Minibinder variants against the ATP synthase epsilon chain

The target is the ATP synthase epsilon chain of Francisella tularensis subsp. tularensis.

Target sequence: MTKKYLKVDVVSPLGSVFKGEADMVSLRGSAGEMGIAYGHTELLSTLPAGVVNVRKDQHTDVLYVSGGIVEVTPTRVTIMVDDMERAENLNQAEAEKARARAKEVLKNPDASKLDIEAANKRLKEADARLKALNSSNGLYYSKDD

Starting binder, the first baseline: SDEEIVASERGKLEEILKGFGDPKLVELIRKEFDWLVKNLTVGDVQKFVKYVGFLLQVVIAKR

A model of the two together, with the target as the first chain:
């Protein structure tokens, strides 16, 4: 009955923001989409803003991450990020507003280069939050309904 | 210039890498740095070096 799990740690500059165990961690790295299981070879990859799925048995934690890096060993996944949020705590209306505000800055002819850079970052983050919400809704809808 | 910033970031990266004891991890970090320099922005390179610094802190804390 002893099943082996990856140890998952998501860390921000303020400390650990998620700790758990997983059969599978799914995410998008610099080389594309990947699934990480126990015994995976060592890997380090940049992560864009996106979704991290942490599956243990029949439960999946769906996480928004703001971007960062992932470090993989056969027994552990460590994800360094600026921000993380569980999809269940995200608000679709707020994410849509953030996306719209970022798009407005990108259309503004008076926007500085720094404003445009910040807006592009916020757009990617908002899109990733919306993707996390859609992924969580999919998992939610597939349960006993 | 971008080239000067990249050279500075490589110097910072190499100092951070001295703190790791895993040659395979160091190799993986260098490969990703080189990929980022070729494919993404100087800002992305700077963020990567910052995150590698955070990784070092995580590794030290777990020793």
């Amino acid at each position: 009955m002893t099943k082996k799990y990856l140890k998952v740690d998501v860390v921000s500059p303020l400390g650990s923001v998620f700790k758990g165990e997983a059969d599978m961690v799914s995410l998008r790295g610099s080389a594309g989409e990947m699934g990480i299981a126990y015994g995976h070879t060592e890997l380090l990859s940049t992560l864009p803003a996106g979704v991290v799925n942490v599956r243990k048995d029949q439960h999946t934690d769906v996480l928004y991450v703001s971007g960062g890096i992932v470090e993989v060993t056969p027994t552990r996944v460590t994800i360094m990020v600026d921000d993380m949020e569980r999809a269940e705590n995200l608000n679709q209306a707020e994410a849509e507003k953030a996306r719209a505000r970022a798009k407005e800055v990108l259309k503004n002819p008076d926007a500085s280069k720094l404003d445009i850079e910040a807006a592009n970052k916020r757009l990617k983050e908002a899109d990733a939050r919306l993707k996390a919400l859609n992924s969580s809704n999919g998992l939610y809808y597939s349960k006993d309904d | 210039s971008d080239e000067e910033i990249v050279a500075s970031e490589r110097g910072k990266l190499e100092e951070i890498l001295k703190g790791f004891g895993d040659p395979k991890l160091v190799e993986l970090i260098r490969k990703e740095f080189d990929w980022l320099v070729k494919n993404l922005t100087v800002g992305d390179v700077q963020k990567f070096v910052k995150y590698v610094g955070f990784l070092l802190q995580v590794v030290i804390a777990k020793r």

All structures and outcomes described here are computed predictions, not laboratory measurements.

What does I29M+W35V do? Both positions lie in the binder's second helix, where Ile29 rests against target Leu44 and Trp35 against target Ser30.

Result: Predicted binding is much weaker, and the binder cannot be placed reliably on the target. A more flexible side chain at 29 or the loss of the large ring at 35 could be responsible.

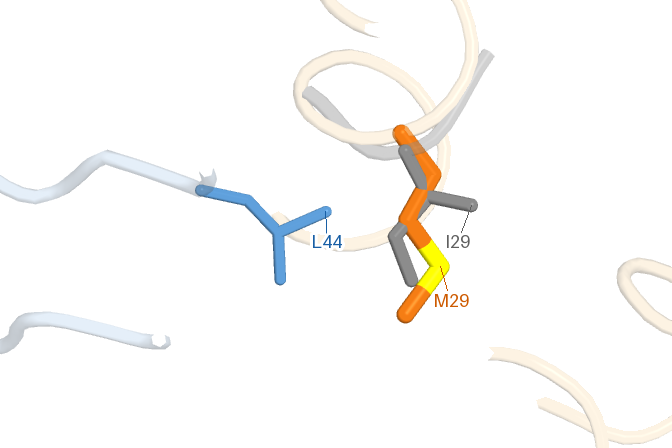
I29M beside target Leu44, with the old side chain in gray, the new one in orange and the target in blue. The close-ups each come from a single predicted structure, whose polar contacts are dashed; the text follows the consensus of the predictions, so the two can differ.

How does L25N fare, at a second-helix leucine that only grazes target Leu44 and Glu71?

Result: The modelled interface deteriorates sharply, with no dependable binding arrangement. Such light contacts hardly explain this; the leucine may support the binder's own hydrophobic packing, which polar asparagine would do poorly.

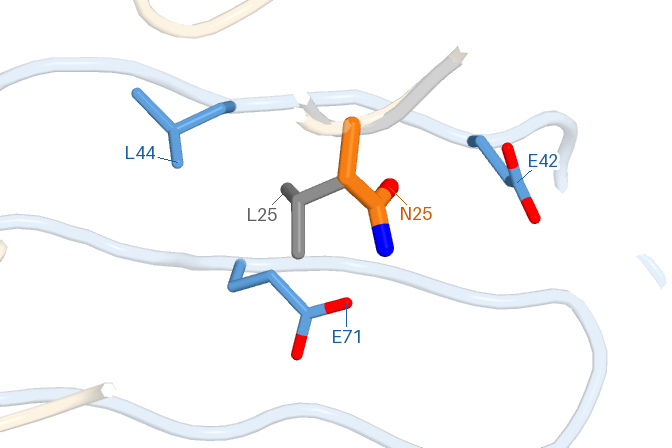
L25N laid onto the earlier design's pose, with target Glu42, Leu44 and Glu71.

What about L28Q, where the binder's second-helix Leu28 lies against target Glu42 and Leu43?

Result: This variant is predicted to bind far more weakly, and its position on the target is uncertain. A polar amide is probably a poor substitute for hydrocarbon next to target Leu43.

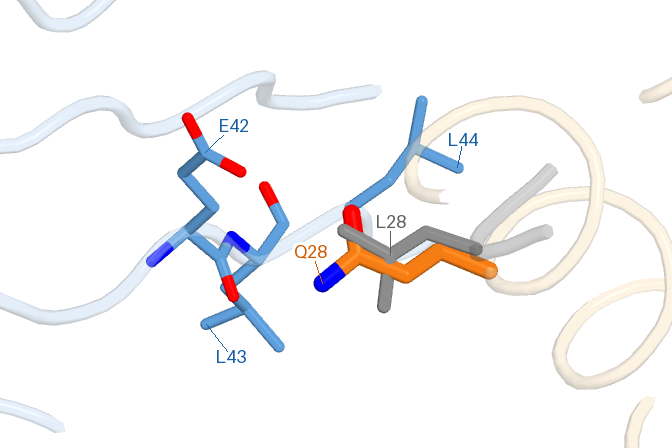
L28Q with target Glu42, Leu43 and Leu44.

What follows from L36V, which shortens a second-helix side chain that just brushes target Thr46?

Result: Predicted binding is much stronger, and this variant becomes the baseline. Val36 itself still makes little contact, but binder Glu32 and Phe48 now pack against target Thr46, and binder Tyr51 trades packing against target Gly67 for Met80. The smaller side chain may let its neighbours settle closer to the target.

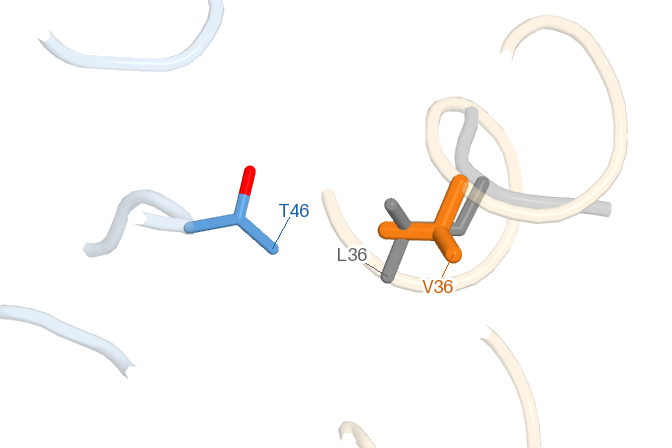
L36V with target Thr46.

How does I29Y+K47E compare with this baseline? Binder Ile29 touches target Leu44, while Lys47, in the third helix, sits near the similarly charged target Lys121.

Result: The pair is expected to reduce affinity. Tyr29 keeps the Leu44 contact and adds a hydrogen bond to target Glu71, and Glu47 forms a salt bridge with Lys121. However, binder Leu55 loses its packing against target Ile69, Glu71 and Thr78, which may outweigh the new polar contacts.

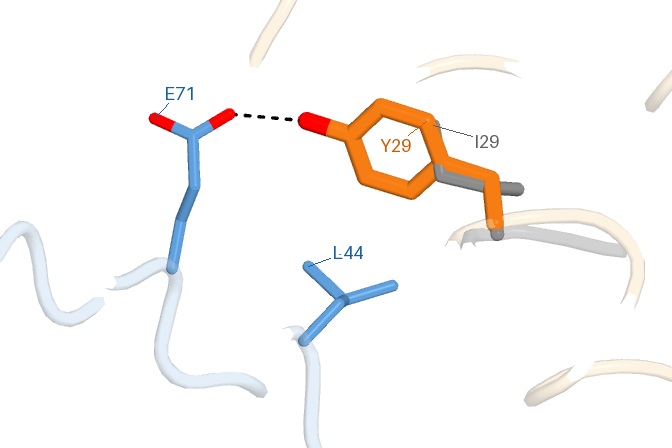
I29Y with target Leu44 and Glu71.

What happens with E32T? Glu32, in the binder's second helix, hydrogen bonds to target Ser30 and to both the side chain and backbone of Thr46, while lying along Leu44, Ser45 and Thr46.

Result: Predicted binding is far weaker, and no trustworthy complex emerges. Threonine can form hydrogen bonds but is probably too short to reach the same partners.

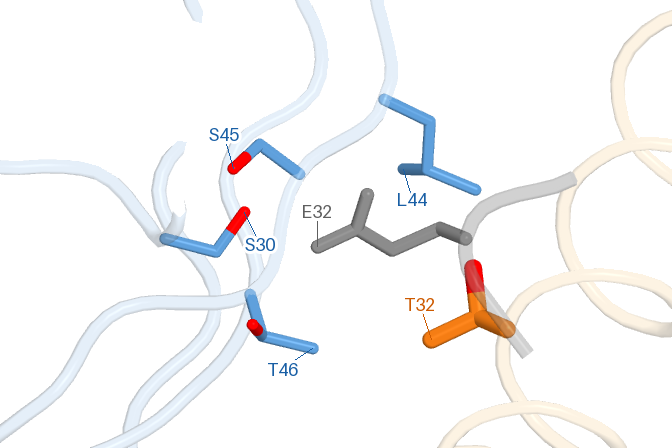
E32T with target Ser30, Leu44, Ser45 and Thr46.

What is the effect of V59Y, at a third-helix valine in marginal contact with target Glu71?

Result: Predicted binding is essentially unchanged, so the baseline stays. Tyr59 finds no lasting partner, suggesting that this position contributes little directly. Binder Tyr51 gains contacts with target Gly67 and Val81, perhaps offsetting lost packing at binder Leu55 and the lost salt bridge from binder Lys62 to target Asp9.

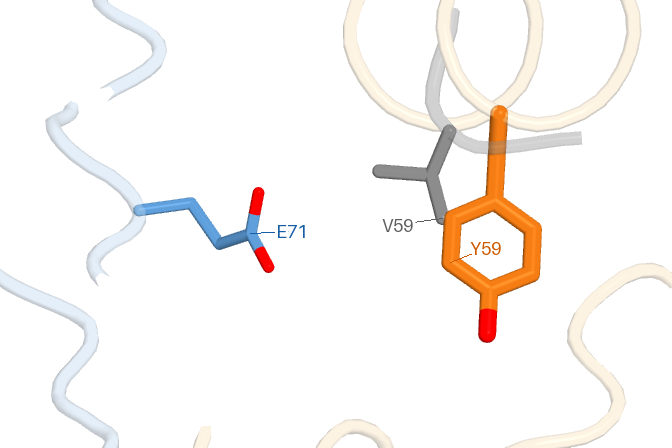
V59Y with target Glu71.

How does L28F+F54I fare? Binder Leu28 meets target Glu42 and Leu43, and Phe54, in the third helix, covers target Ser12, Pro13 and Met80.

Result: The modelled interface deteriorates severely, leaving the binder without a reliable placement. A ring may be too bulky at 28, or branched isoleucine may fit poorly at 54; the two effects cannot be separated.

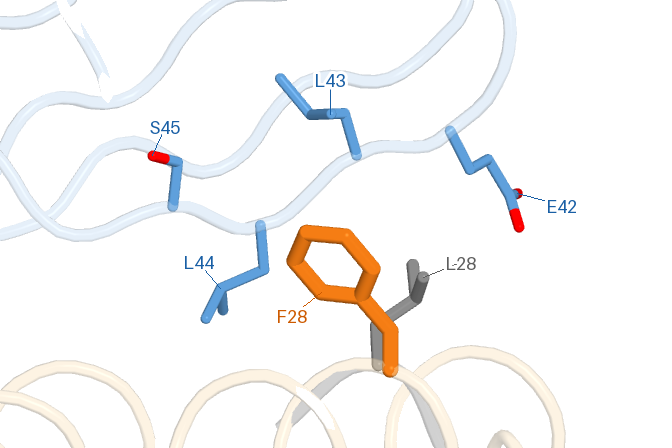
L28F laid onto the earlier design's pose, with target Glu42, Leu43, Leu44 and Ser45.

What does E32Q do, putting a neutral amide in place of the binder carboxylate that bonds to target Ser30 and Thr46?

Result: The variant is predicted to bind more weakly. Gln32 retains the hydrogen bond to Ser30 and the packing against target Leu44 and Ser45, but loses its hold on Thr46. Matching glutamate's length seems insufficient, perhaps because the amide replaces an accepting oxygen with a hydrogen-bond donor.

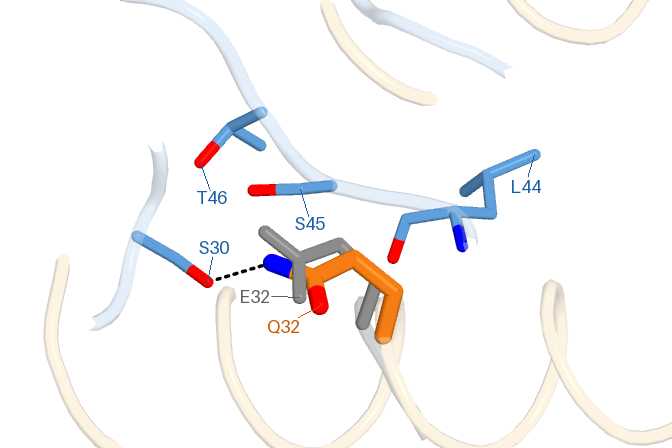
E32Q with target Ser30, Leu44, Ser45 and Thr46.

And E32L, which sets a hydrophobic side chain where binder Glu32 runs along the target strand from Leu44 to Thr46?

Result: This change is expected to reduce affinity greatly, and the binding geometry is unresolved. Leucine's side chain cannot hydrogen bond to target Ser30 or Thr46, and packing alone apparently does not compensate.

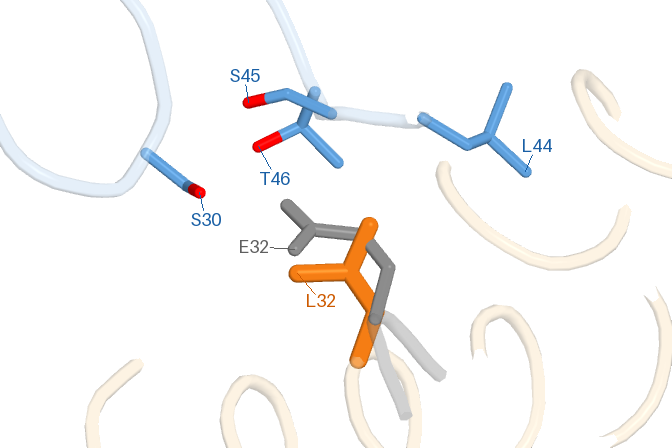
E32L with target Ser30, Leu44, Ser45 and Thr46.

What comes of Y51L+F54N, both in the third helix? Binder Tyr51 lies over target Gly68, Ile69, Met80 and Asp82 and hydrogen bonds to Asp82, while Phe54 touches target Ser12, Pro13 and Met80.

Result: Predicted binding is much weaker, and the binder shifts on the target. Leu51 reaches only Ile69, and Asn54 makes no consistent contact. Removing both rings probably leaves this largely nonpolar surface poorly covered.

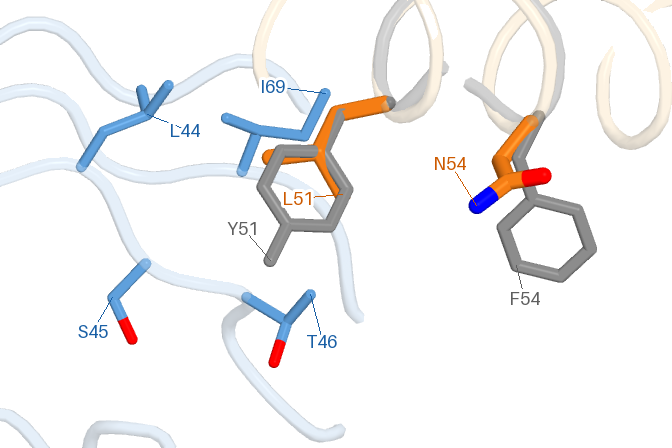
Y51L+F54N, with the old binder laid onto the new pose, beside target Leu44, Ser45, Thr46 and Ile69.

How does E32R fare, reversing the charge of the binder residue that bonds to target Ser30 and Thr46?

Result: The modelled interface deteriorates greatly, with no well-defined docking. Arginine is longer than glutamate and donates hydrogen bonds, whereas this site appears to need an acceptor.

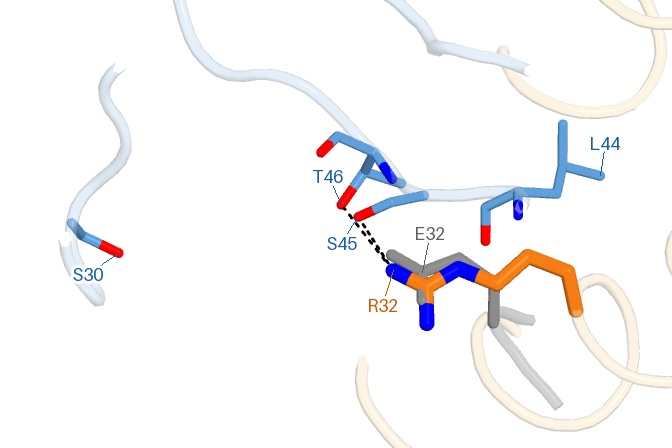
E32R with target Ser30, Leu44, Ser45 and Thr46.

What about W35L+Y51K? Binder Trp35 leans on target Ser30, and Tyr51 spans target Gly68, Ile69, Met80 and Asp82.

Result: This variant is predicted to bind much more weakly. Leu35 has no stable contact, while Lys51 touches Ile69 and forms a salt bridge with Asp82 but leaves Gly68 and Met80. The new charge pair seemingly cannot repay the aromatic packing lost across the two positions.

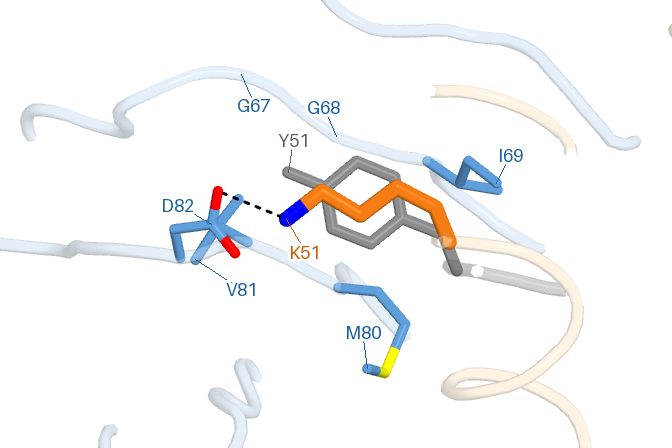
Y51K with target Gly67, Gly68, Ile69, Met80, Val81 and Asp82.

What does K62R do? Lys62, near the end of the binder's third helix, forms a salt bridge with target Asp9 and a hydrogen bond with Thr78, close to the positive target Arg76.

Result: The change is expected to enhance affinity and joins L36V in the baseline. Arg62 keeps both polar interactions and also packs against Arg76 and Thr78. Its broad, flat guanidinium group probably adds enough contact to help despite the nearby like charge.

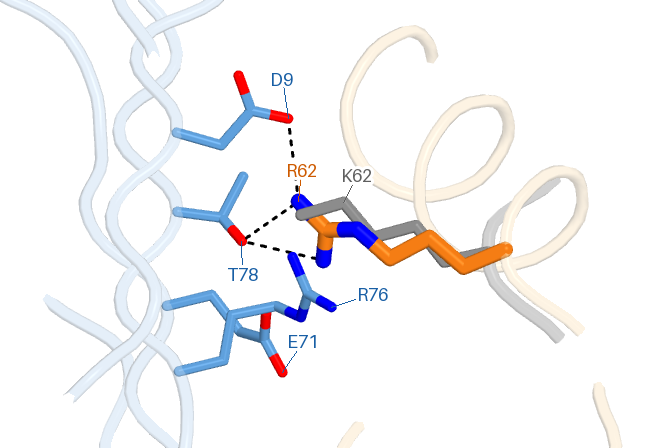
K62R with target Asp9, Glu71, Arg76 and Thr78.

How does T41Y+R62Q compare? Thr41 sits in a binder loop without regular target contact, whereas Arg62 engages target Asp9, Arg76 and Thr78.

Result: Predicted binding is far weaker, and the complex cannot be modelled with confidence. Neutral glutamine cannot form the salt bridge to Asp9, though a bulky tyrosine might also disturb the loop.

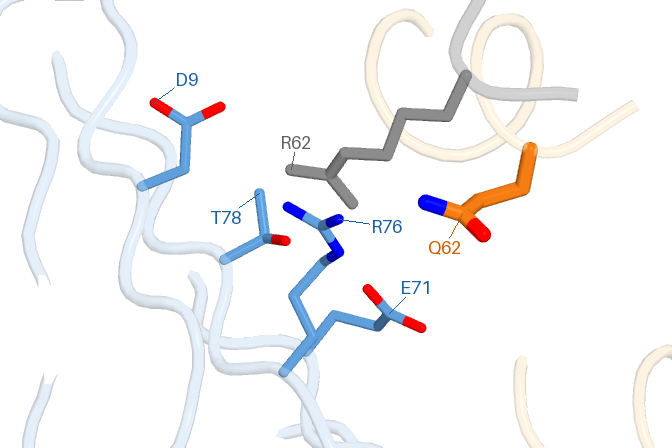
R62Q laid onto the earlier design's pose, with target Asp9, Glu71, Arg76 and Thr78.

What happens with G21E+F54M? Gly21 lies in a binder loop with no persistent target partner, and binder Phe54 touches target Pro13 and Met80 in this baseline.

Result: The modelled interface improves, and both changes are kept. Met54 reaches target Val11 and Ser12 as well as Pro13 and Met80. Binder Tyr51, Leu55 and Val58 gain packing against target Val81, Met80 and Val11 respectively, although some packing against target Ile69 and Thr78 is lost. Flexible methionine may follow this surface better than a rigid ring, but Glu21, still without a target partner, could contribute indirectly.

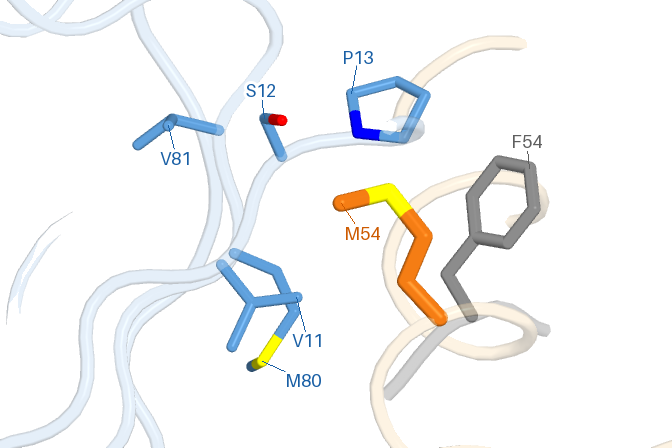
F54M with target Val11, Ser12, Pro13, Met80 and Val81.

The best design overall carries G21E+L36V+F54M+K62R and is predicted to bind far more tightly than the starting binder.

Its sequence: SDEEIVASERGKLEEILKGFEDPKLVELIRKEFDWVVKNLTVGDVQKFVKYVGMLLQVVIARR

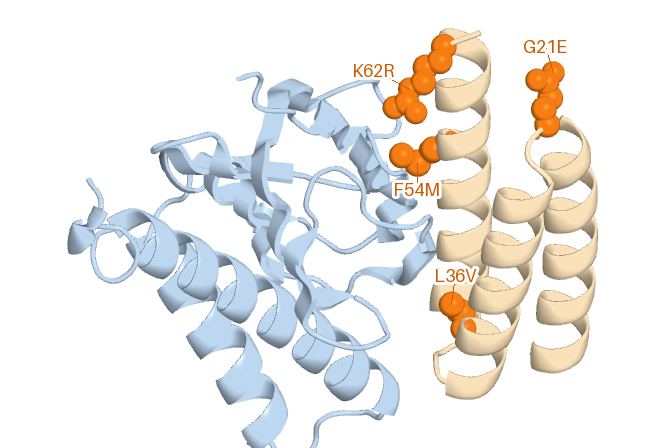
The whole final complex, with the target in pale blue, the binder in pale orange and the side chains that differ from the start as orange spheres.

What does this target want from a binder? Along the binder's second helix, the predictions favor glutamate at 32, hydrogen bonding to target Ser30 and Thr46. Glutamine falls short there, and threonine, leucine and arginine fall much further. Around it they favor hydrophobic residues: leucine over a polar amide at 25 and 28, and valine over leucine at 36. Binder Ile29, Trp35 and Phe48 also line this patch in the best model, though none is tested alone.

Along the third helix, the predictions favor covering the target surface around Val11, Pro13, Ile69 and Met80. The best model does so with binder Tyr51, which also bonds to target Asp82, and with Met54, Leu55 and Val58; the evidence at 51 and 54 comes only from paired changes. At 62, arginine is preferred to lysine opposite target Asp9. The predictions argue against trading packing for charge pairs, since variants that gain a salt bridge while giving up nonpolar contact can still come out behind.